# Reading a minibinder interface on a Halococcus polyketide cyclase/dehydrase

The starting design is an 87-residue minibinder that lies along an arginine-rich helical stretch of a Halococcus polyketide cyclase/dehydrase. Every structure here is computed, and every verdict on binding is a prediction from a modelled interface, not a measurement.

Target (possibly one domain of the protein): MDFEYRVRVAAPATDVFSFVADPRNDRQWKDRVVAVDEFDGGMAVGARWTRVVRTAGGRSENVEECTRYEAPTTFGYRTVVGRTPVEVTYTLATCDGETVVIYTGSMAFRGRMRVLAPFVRGRIERGIGSSVDRLVERFEPTTADRTDAAVSSEPAV

Starting design: GYYDDENYYVLEPEGPVTSEEDAENVAIVANLFADYQDGNYLYLSKEDMERFVKEFSEDDTGVDIEIERRKKKNGKEADFLVLSVPI

The two are predicted to dock like this:
Amino acid sequence: MDFEYRVRVAAPATDVFSFVADPRNDRQWKDRVVAVDEFDGGMAVGARWTRVVRTAGGRSENVEECTRYEAPTTFGYRTVVGRTPVEVTYTLATCDGETVVIYTGSMAFRGRMRVLAPFVRGRIERGIGSSVDRLVERFEPTTADRTDAAVSSEPAV
Amino acid sequence: GYYDDENYYVLEPEGPVTSEEDAENVAIVANLFADYQDGNYLYLSKEDMERFVKEFSEDDTGVDIEIERRKKKNGKEADFLVLSVPI
Repeated sequence: MDFEYRVRVAAPATDVFSFVADPRNDRQWKDRVVAVDEFDGGMAVGARWTRVVRTAGGRSENVEECTRYEAPTTFGYRTVVGRTPVEVTYTLATCDGETVVIYTGSMAFRGRMRVLAPFVRGRIERGIGSSVDRLVERFEPTTADRTDAAVSSEPAV
Repeated sequence: GYYDDENYYVLEPEGPVTSEEDAENVAIVANLFADYQDGNYLYLSKEDMERFVKEFSEDDTGVDIEIERRKKKNGKEADFLVLSVPI
């Protein structure tokens, strides 16, 4: 399955990029991420890290590898060791002192998982939407300065 | 309705079933594992749920299967099988 989400974040692209392209921050905004191990902060194509996620059975580990790194505009990764491989790209563009983040990705439903696709697709999409909402909230002005929610998490049409 | 949700687990497609492939996959799962279907709700006995979990074991598919108490469209609560994949 393929997905694309677009959001506006109230911060410069360099700040947003530094946050999303550092997997050690994933636990602050990504759904079910509890830890990231084996990453020393040196992001580049070919860099790897272990992402620990909460599951019903406890915890599961995925090894991710950076596929694209073009600061402050593009960060991409893929699962190289894990049960359900995904490939993800973040593309950032500046708009009026804010950042538009385009979140794209793909997941292959293979083998027995193919029959499960209709039962899991919507939850994946809602999980991404929830994570993106936390990203936007992370960079919001103080609560006293939030007078309108210019933020909307809308799928690309 | 007339269904006794206390003795069943409910499996429901997450979102609209708009493709022919998705509809075929729902029908396959219903035919193999459900005692009956009412609209989009597939009702699995405990035995059927156990077969489903064994067939789609987390170790083989990478799909996480949880049981959540959720409300159906009619407002009644049921134990839902909820499937997810971390990304």

The binder's nonpolar side chains gather around target V115, L116 and F119, its acidic ones pair with arginines, and its tail reaches target M107. Each mutant is built on and compared with the template, the best design so far.

## Mutant 1

What do L42F, V63S and E66K do to binding?

Prediction: They impair it severely, leaving no reliable pose. In the template, L42 meets target F119, V63 meets target M113 and L116, and E66 meets target A56. Added bulk, lost nonpolar contact or reversed charge could each be responsible.

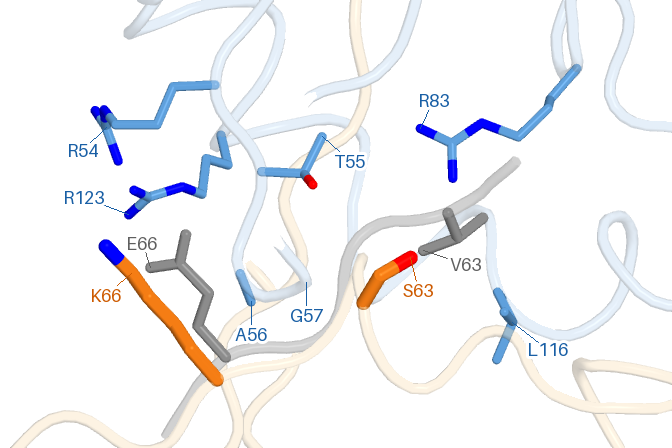
V63S and E66K, overlaid on the template pose near target A56 and L116, with old side chains gray, new ones orange and target residues blue. The close-ups each come from a single predicted structure, whose polar contacts are dashed; the discussion ignores those that don't recur across predictions.

## Mutant 2

What happens to binding with E14R, D64N and E68P?

Prediction: It gets much weaker, and placement becomes uncertain. The original acids pair with target R126, R32 and R123, respectively. Losing those charges probably hurts, and proline may also disrupt the binder's fourth strand.

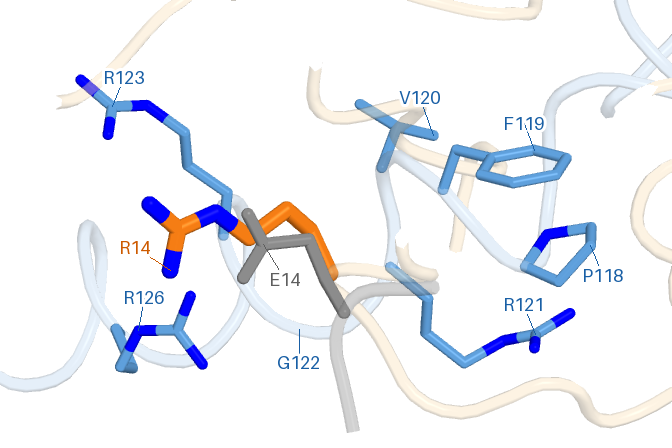
E14R, overlaid on the template pose near target G122 and R126.

## Mutant 3

Is binding lower or higher after F56Q and D64E?

Prediction: Lower, with no dependable pose. Glutamine replaces a loop ring resting on target R112, V115 and L116. Glutamate keeps the charge of D64, but may be too long to both pair with target R32 and hydrogen-bond to the backbone of target A56.

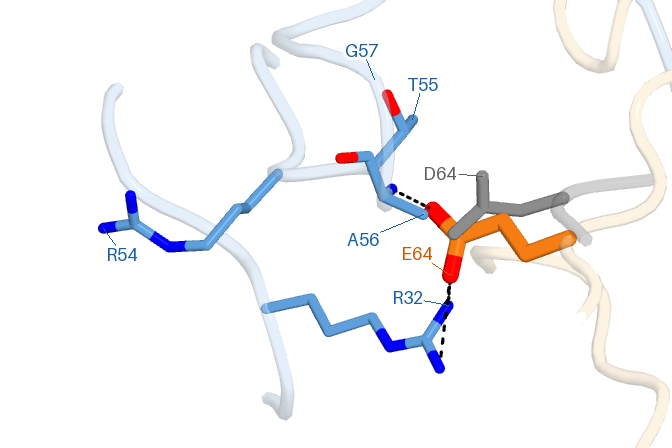
D64E near target R32 and A56.

## Mutant 4

Could you check whether E58R with L83Y makes a better binder?

Prediction: No, a far poorer one, without a settled position. E58 has no lasting contact, but arginine adds positive charge near a positive surface. Tyrosine may crowd the place where strand residue L83 meets target L116 and V120.

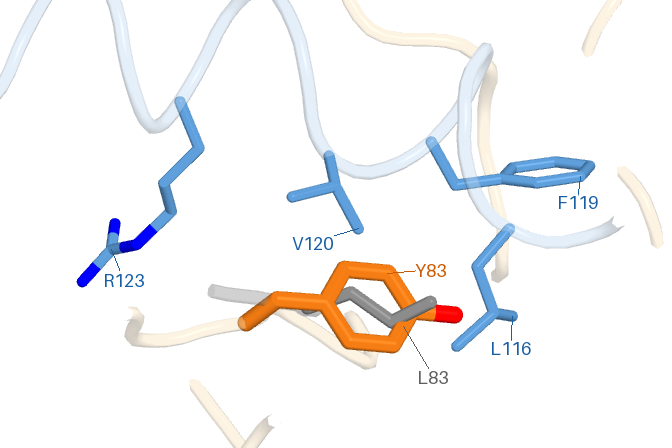
L83Y near target L116 and V120.

## Mutant 5

Would E14M and F56L compromise the binder's hold?

Prediction: Yes, badly; the model cannot place it reliably. Methionine cannot reproduce the salt bridge from E14 to target R126, and leucine may cover target V115 and L116 less fully than F56 does.

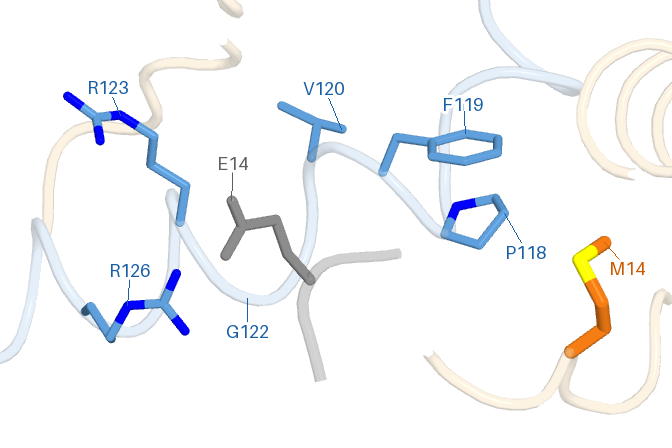
E14M, overlaid on the template pose near target F119 and R126.

## Mutant 6

How do L11K, P13A and D64E affect binding?

Prediction: They impair it greatly, and no clear pose emerges. L11 and P13 both touch target F119, whose ring probably suits a charged lysine poorly. D64E again appears in a losing mutant, though never alone.

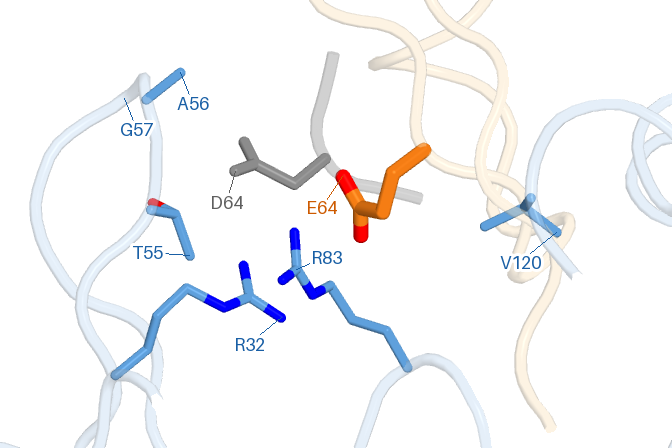
D64E, overlaid on the template pose near target R32 and A56.

## Mutant 7

What happens if we go with E12D and D22N?

Prediction: Binding weakens sharply, and the pose is unresolved. E12 only grazes target F119, whereas D22, in the first helix, touches target P118 and pairs with target R121. Neutralizing D22 seems the likelier cause.

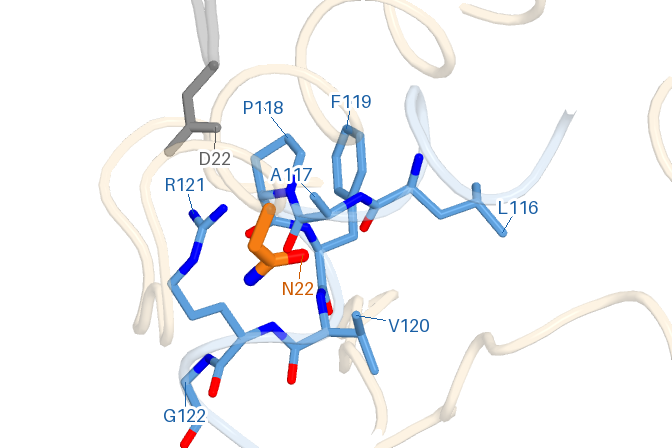
D22N, overlaid on the template pose near target P118 and R121.

## Mutant 8

Do I28M and D59E lower or raise binding?

Prediction: They raise it. I28, in the first helix, only brushes target V115, while methionine settles against it. Loop residue 59, previously without steady contact, gains a backbone hydrogen bond with target R83. Binder T61 also gains contact with target R112, and binder L83 with target F119. Longer reach may help, and both substitutions enter the template.

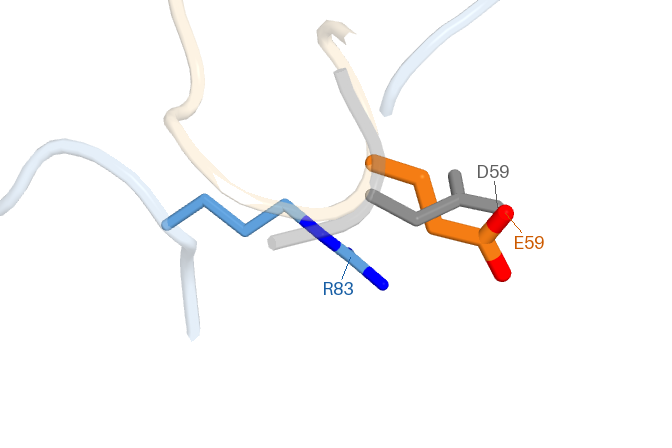
D59E beside target R83.

## Mutant 9

Is the mutant with L11V and E12H a better binder?

Prediction: No, it is much poorer and lacks a trustworthy pose. Valine shortens a first-strand side chain touching target F119, and histidine removes a negative charge next door. The template's contacts do not show which matters.

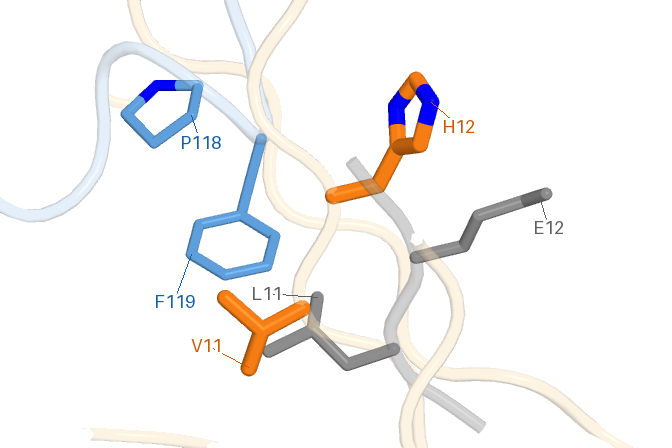
L11V and E12H, overlaid on the template pose near target P118 and F119.

## Mutant 10

Would E59D and T61S loosen the hold?

Prediction: Yes, probably. Back as aspartate, residue 59 loses its hydrogen bond and merely skims target R83. Serine, lacking threonine's methyl group, keeps target M113 but loses target R112. Binder L83 also loses target F119, and new packing between binder E55 and target R112 apparently does not compensate.

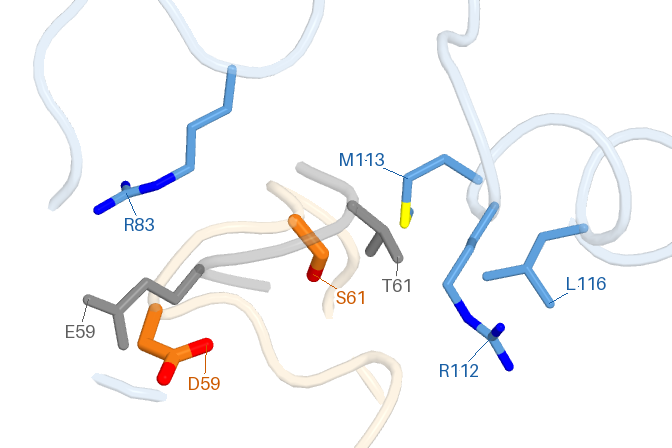
T61S and E59D near target R83, R112 and M113.

## Mutant 11

What do V29L, L83I and V85I do to binding?

Prediction: They impair it heavily, with no convincing pose. V29 touches target F119, L83 touches target L116, F119 and V120, and V85 touches target T84, M107 and I124. All stay nonpolar, so size or branching probably matters somewhere among them.

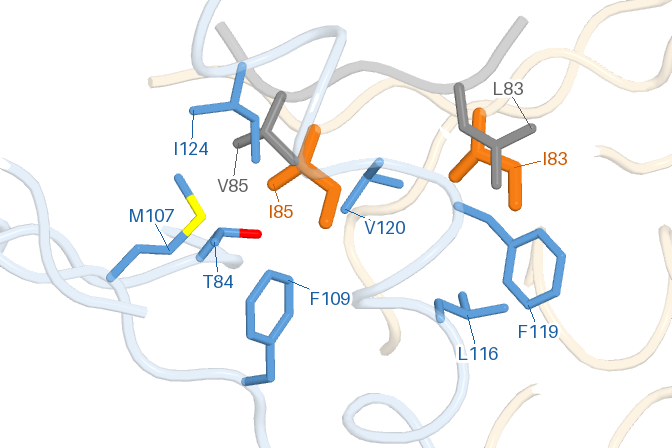
V85I and L83I near target M107, L116 and I124.

## Mutant 12

What happens with E6D, L11V and V82I?

Prediction: Binding improves. Residue 6 makes no steady contact before or after, V11 still meets target F119, and I82 still meets target R123. Binder E14 gains a salt bridge to target R123, which may explain the gain. Valine is evidently tolerated at 11, casting suspicion on E12H in mutant 9. All three substitutions join the template.

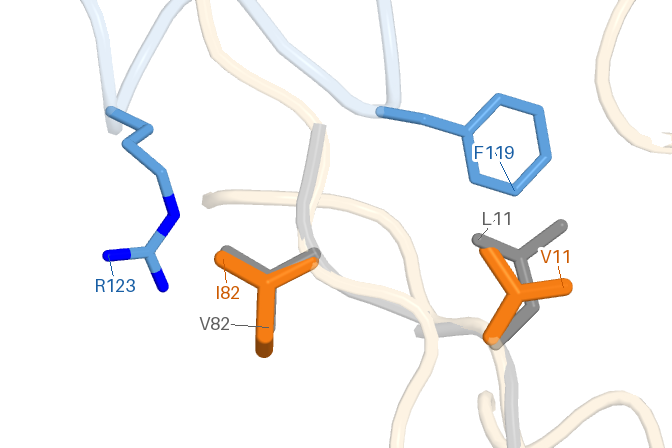
L11V and V82I beside target F119 and R123.

## Mutant 13

Is binding lower or higher after E14R and M28Y?

Prediction: Far lower, with placement in doubt. E14 now pairs with target R123 and R126, which would be expected to repel arginine. Tyrosine may also fit target V115 less well than flexible methionine.

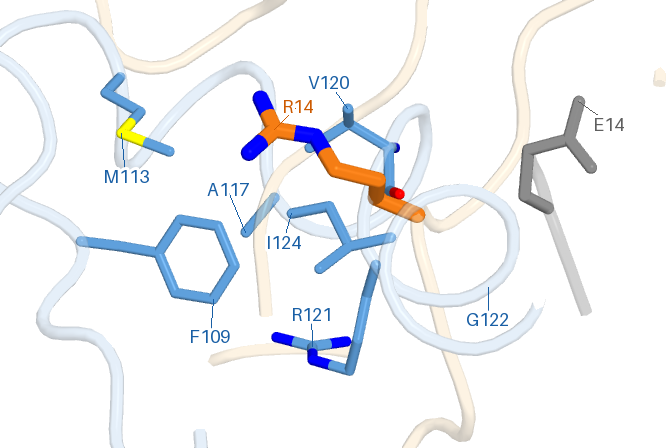
E14R, overlaid on the template pose near target R121 and G122.

## Mutant 14

Do V11T and R70K make a better binder?

Prediction: No, a much poorer one, with no firm pose. Threonine resembles valine in shape but puts a hydroxyl by target F119, perhaps unfavorably. Lysine retains the positive charge that R70, on the fourth strand, holds near target R123.

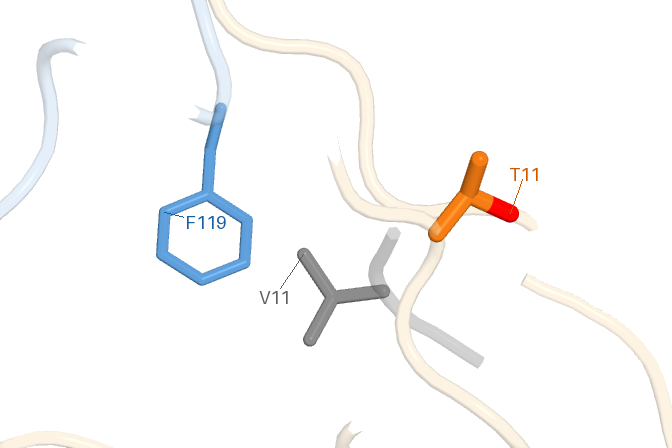
V11T, overlaid on the template pose beside target F119.

## Mutant 15

Would F56Y, V63L and I87V compromise the hold?

Prediction: Yes, severely, leaving the pose uncertain. F56 and V63 both rest on target L116, where extra bulk may not fit. Valine shortens terminal I87, which touches target V86, M107, I124 and I128.

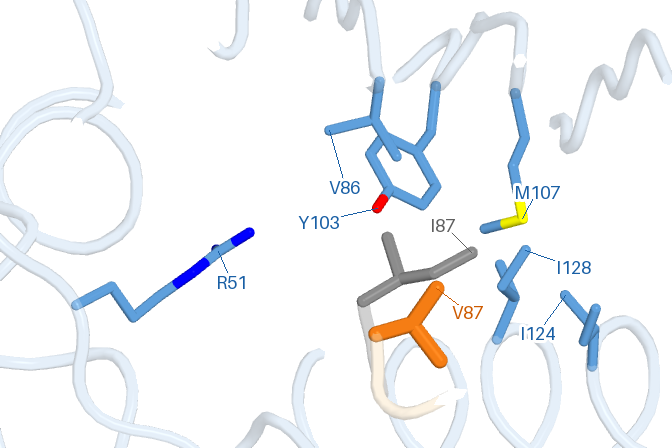
I87V near target V86, M107, I124 and I128.

## Mutant 16

How do E59Y, E66I and L83F affect binding?

Prediction: They impair it markedly, and no credible pose remains. The binder loses acids beside target R83 and A56, respectively. Phenylalanine may also crowd target L116 and V120, even without tyrosine's hydroxyl.

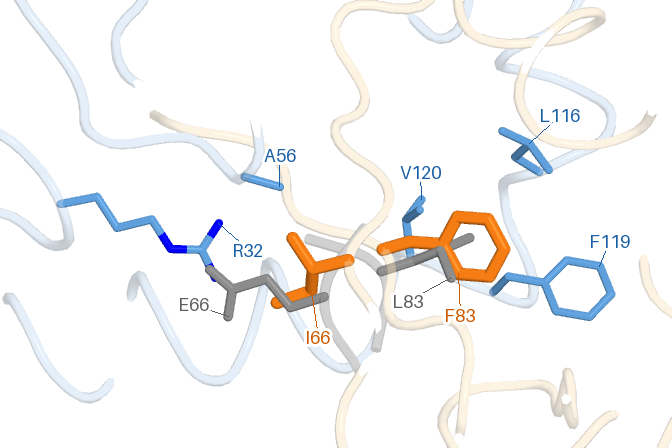
L83F and E66I near target A56, L116 and V120.

## Mutant 17

What happens if we choose E55Q and L83W?

Prediction: Binding gets far weaker, with no reliable placement. Glutamine cannot keep the salt bridge from E55, in the second helix, to target R112. Tryptophan is bulkier still against target L116 and V120. Every replacement of L83 has lost, though always in company, suggesting a site shaped for leucine.

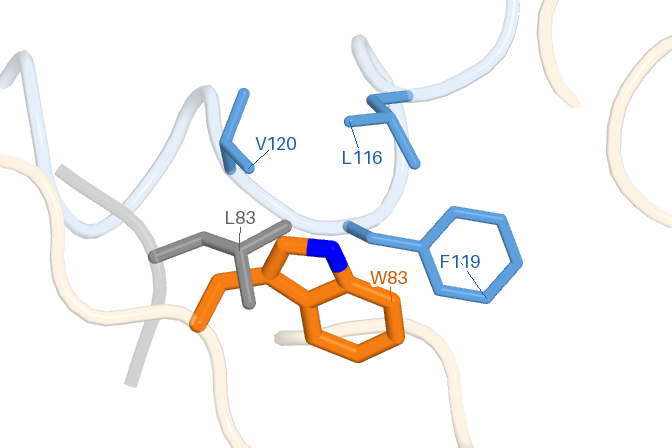
L83W near target L116, F119 and V120.

## Mutant 18

Is binding lower or higher after E58F and R70I?

Prediction: Higher. Residue 58 trades a hydrogen bond with target S60 for ring packing against target T55, S60 and R83. I70 makes no steady contact but removes a positive charge near target R123. Binder P86 gains target T55, while binder I87 loses target I124. Added packing and reduced repulsion may both contribute, and both substitutions are kept.

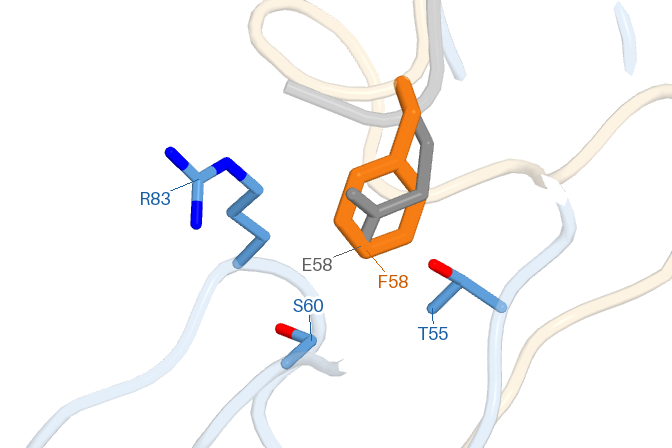
E58F beside target T55, S60 and R83.

## What this target wants

Mutant 18 is the best design overall, with a confidently modelled interface and far better predicted binding than the start. It carries E6D, L11V, I28M, E58F, D59E, R70I and V82I.

Final design: GYYDDDNYYVVEPEGPVTSEEDAENVAMVANLFADYQDGNYLYLSKEDMERFVKEFSFEDTGVDIEIERIKKKNGKEADFLILSVPI

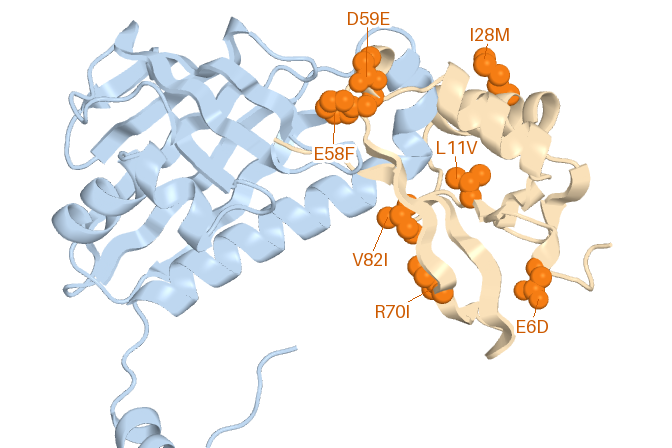
The final complex, with the target pale blue, the binder pale orange and side chains that differ from the start as orange spheres.

The predictions favor well-fitted nonpolar side chains along the target's helical stretch: binder V11, P13, V26, V29 and L42 around target F119, binder M28 on target V115, and binder F52, F56, V63 and L83 on target L116. Farther out, binder F58 covers target T55, S60 and R83, while binder V85 and I87 meet target M107.

They also favor acids facing the target's arginines: E14 with R123 and R126, D22 with R121, E55 and D60 with R112, and D64 with R32. The binder's loop fares well with glutamate at 59 and threonine at 61.

The changes to avoid appear to be neutralizing or reversing those acids, placing positive charge near the target's arginines, adding polar groups beside target F119, and replacing binder F56 or L83. Because substitutions always came in groups, these preferences remain inferences.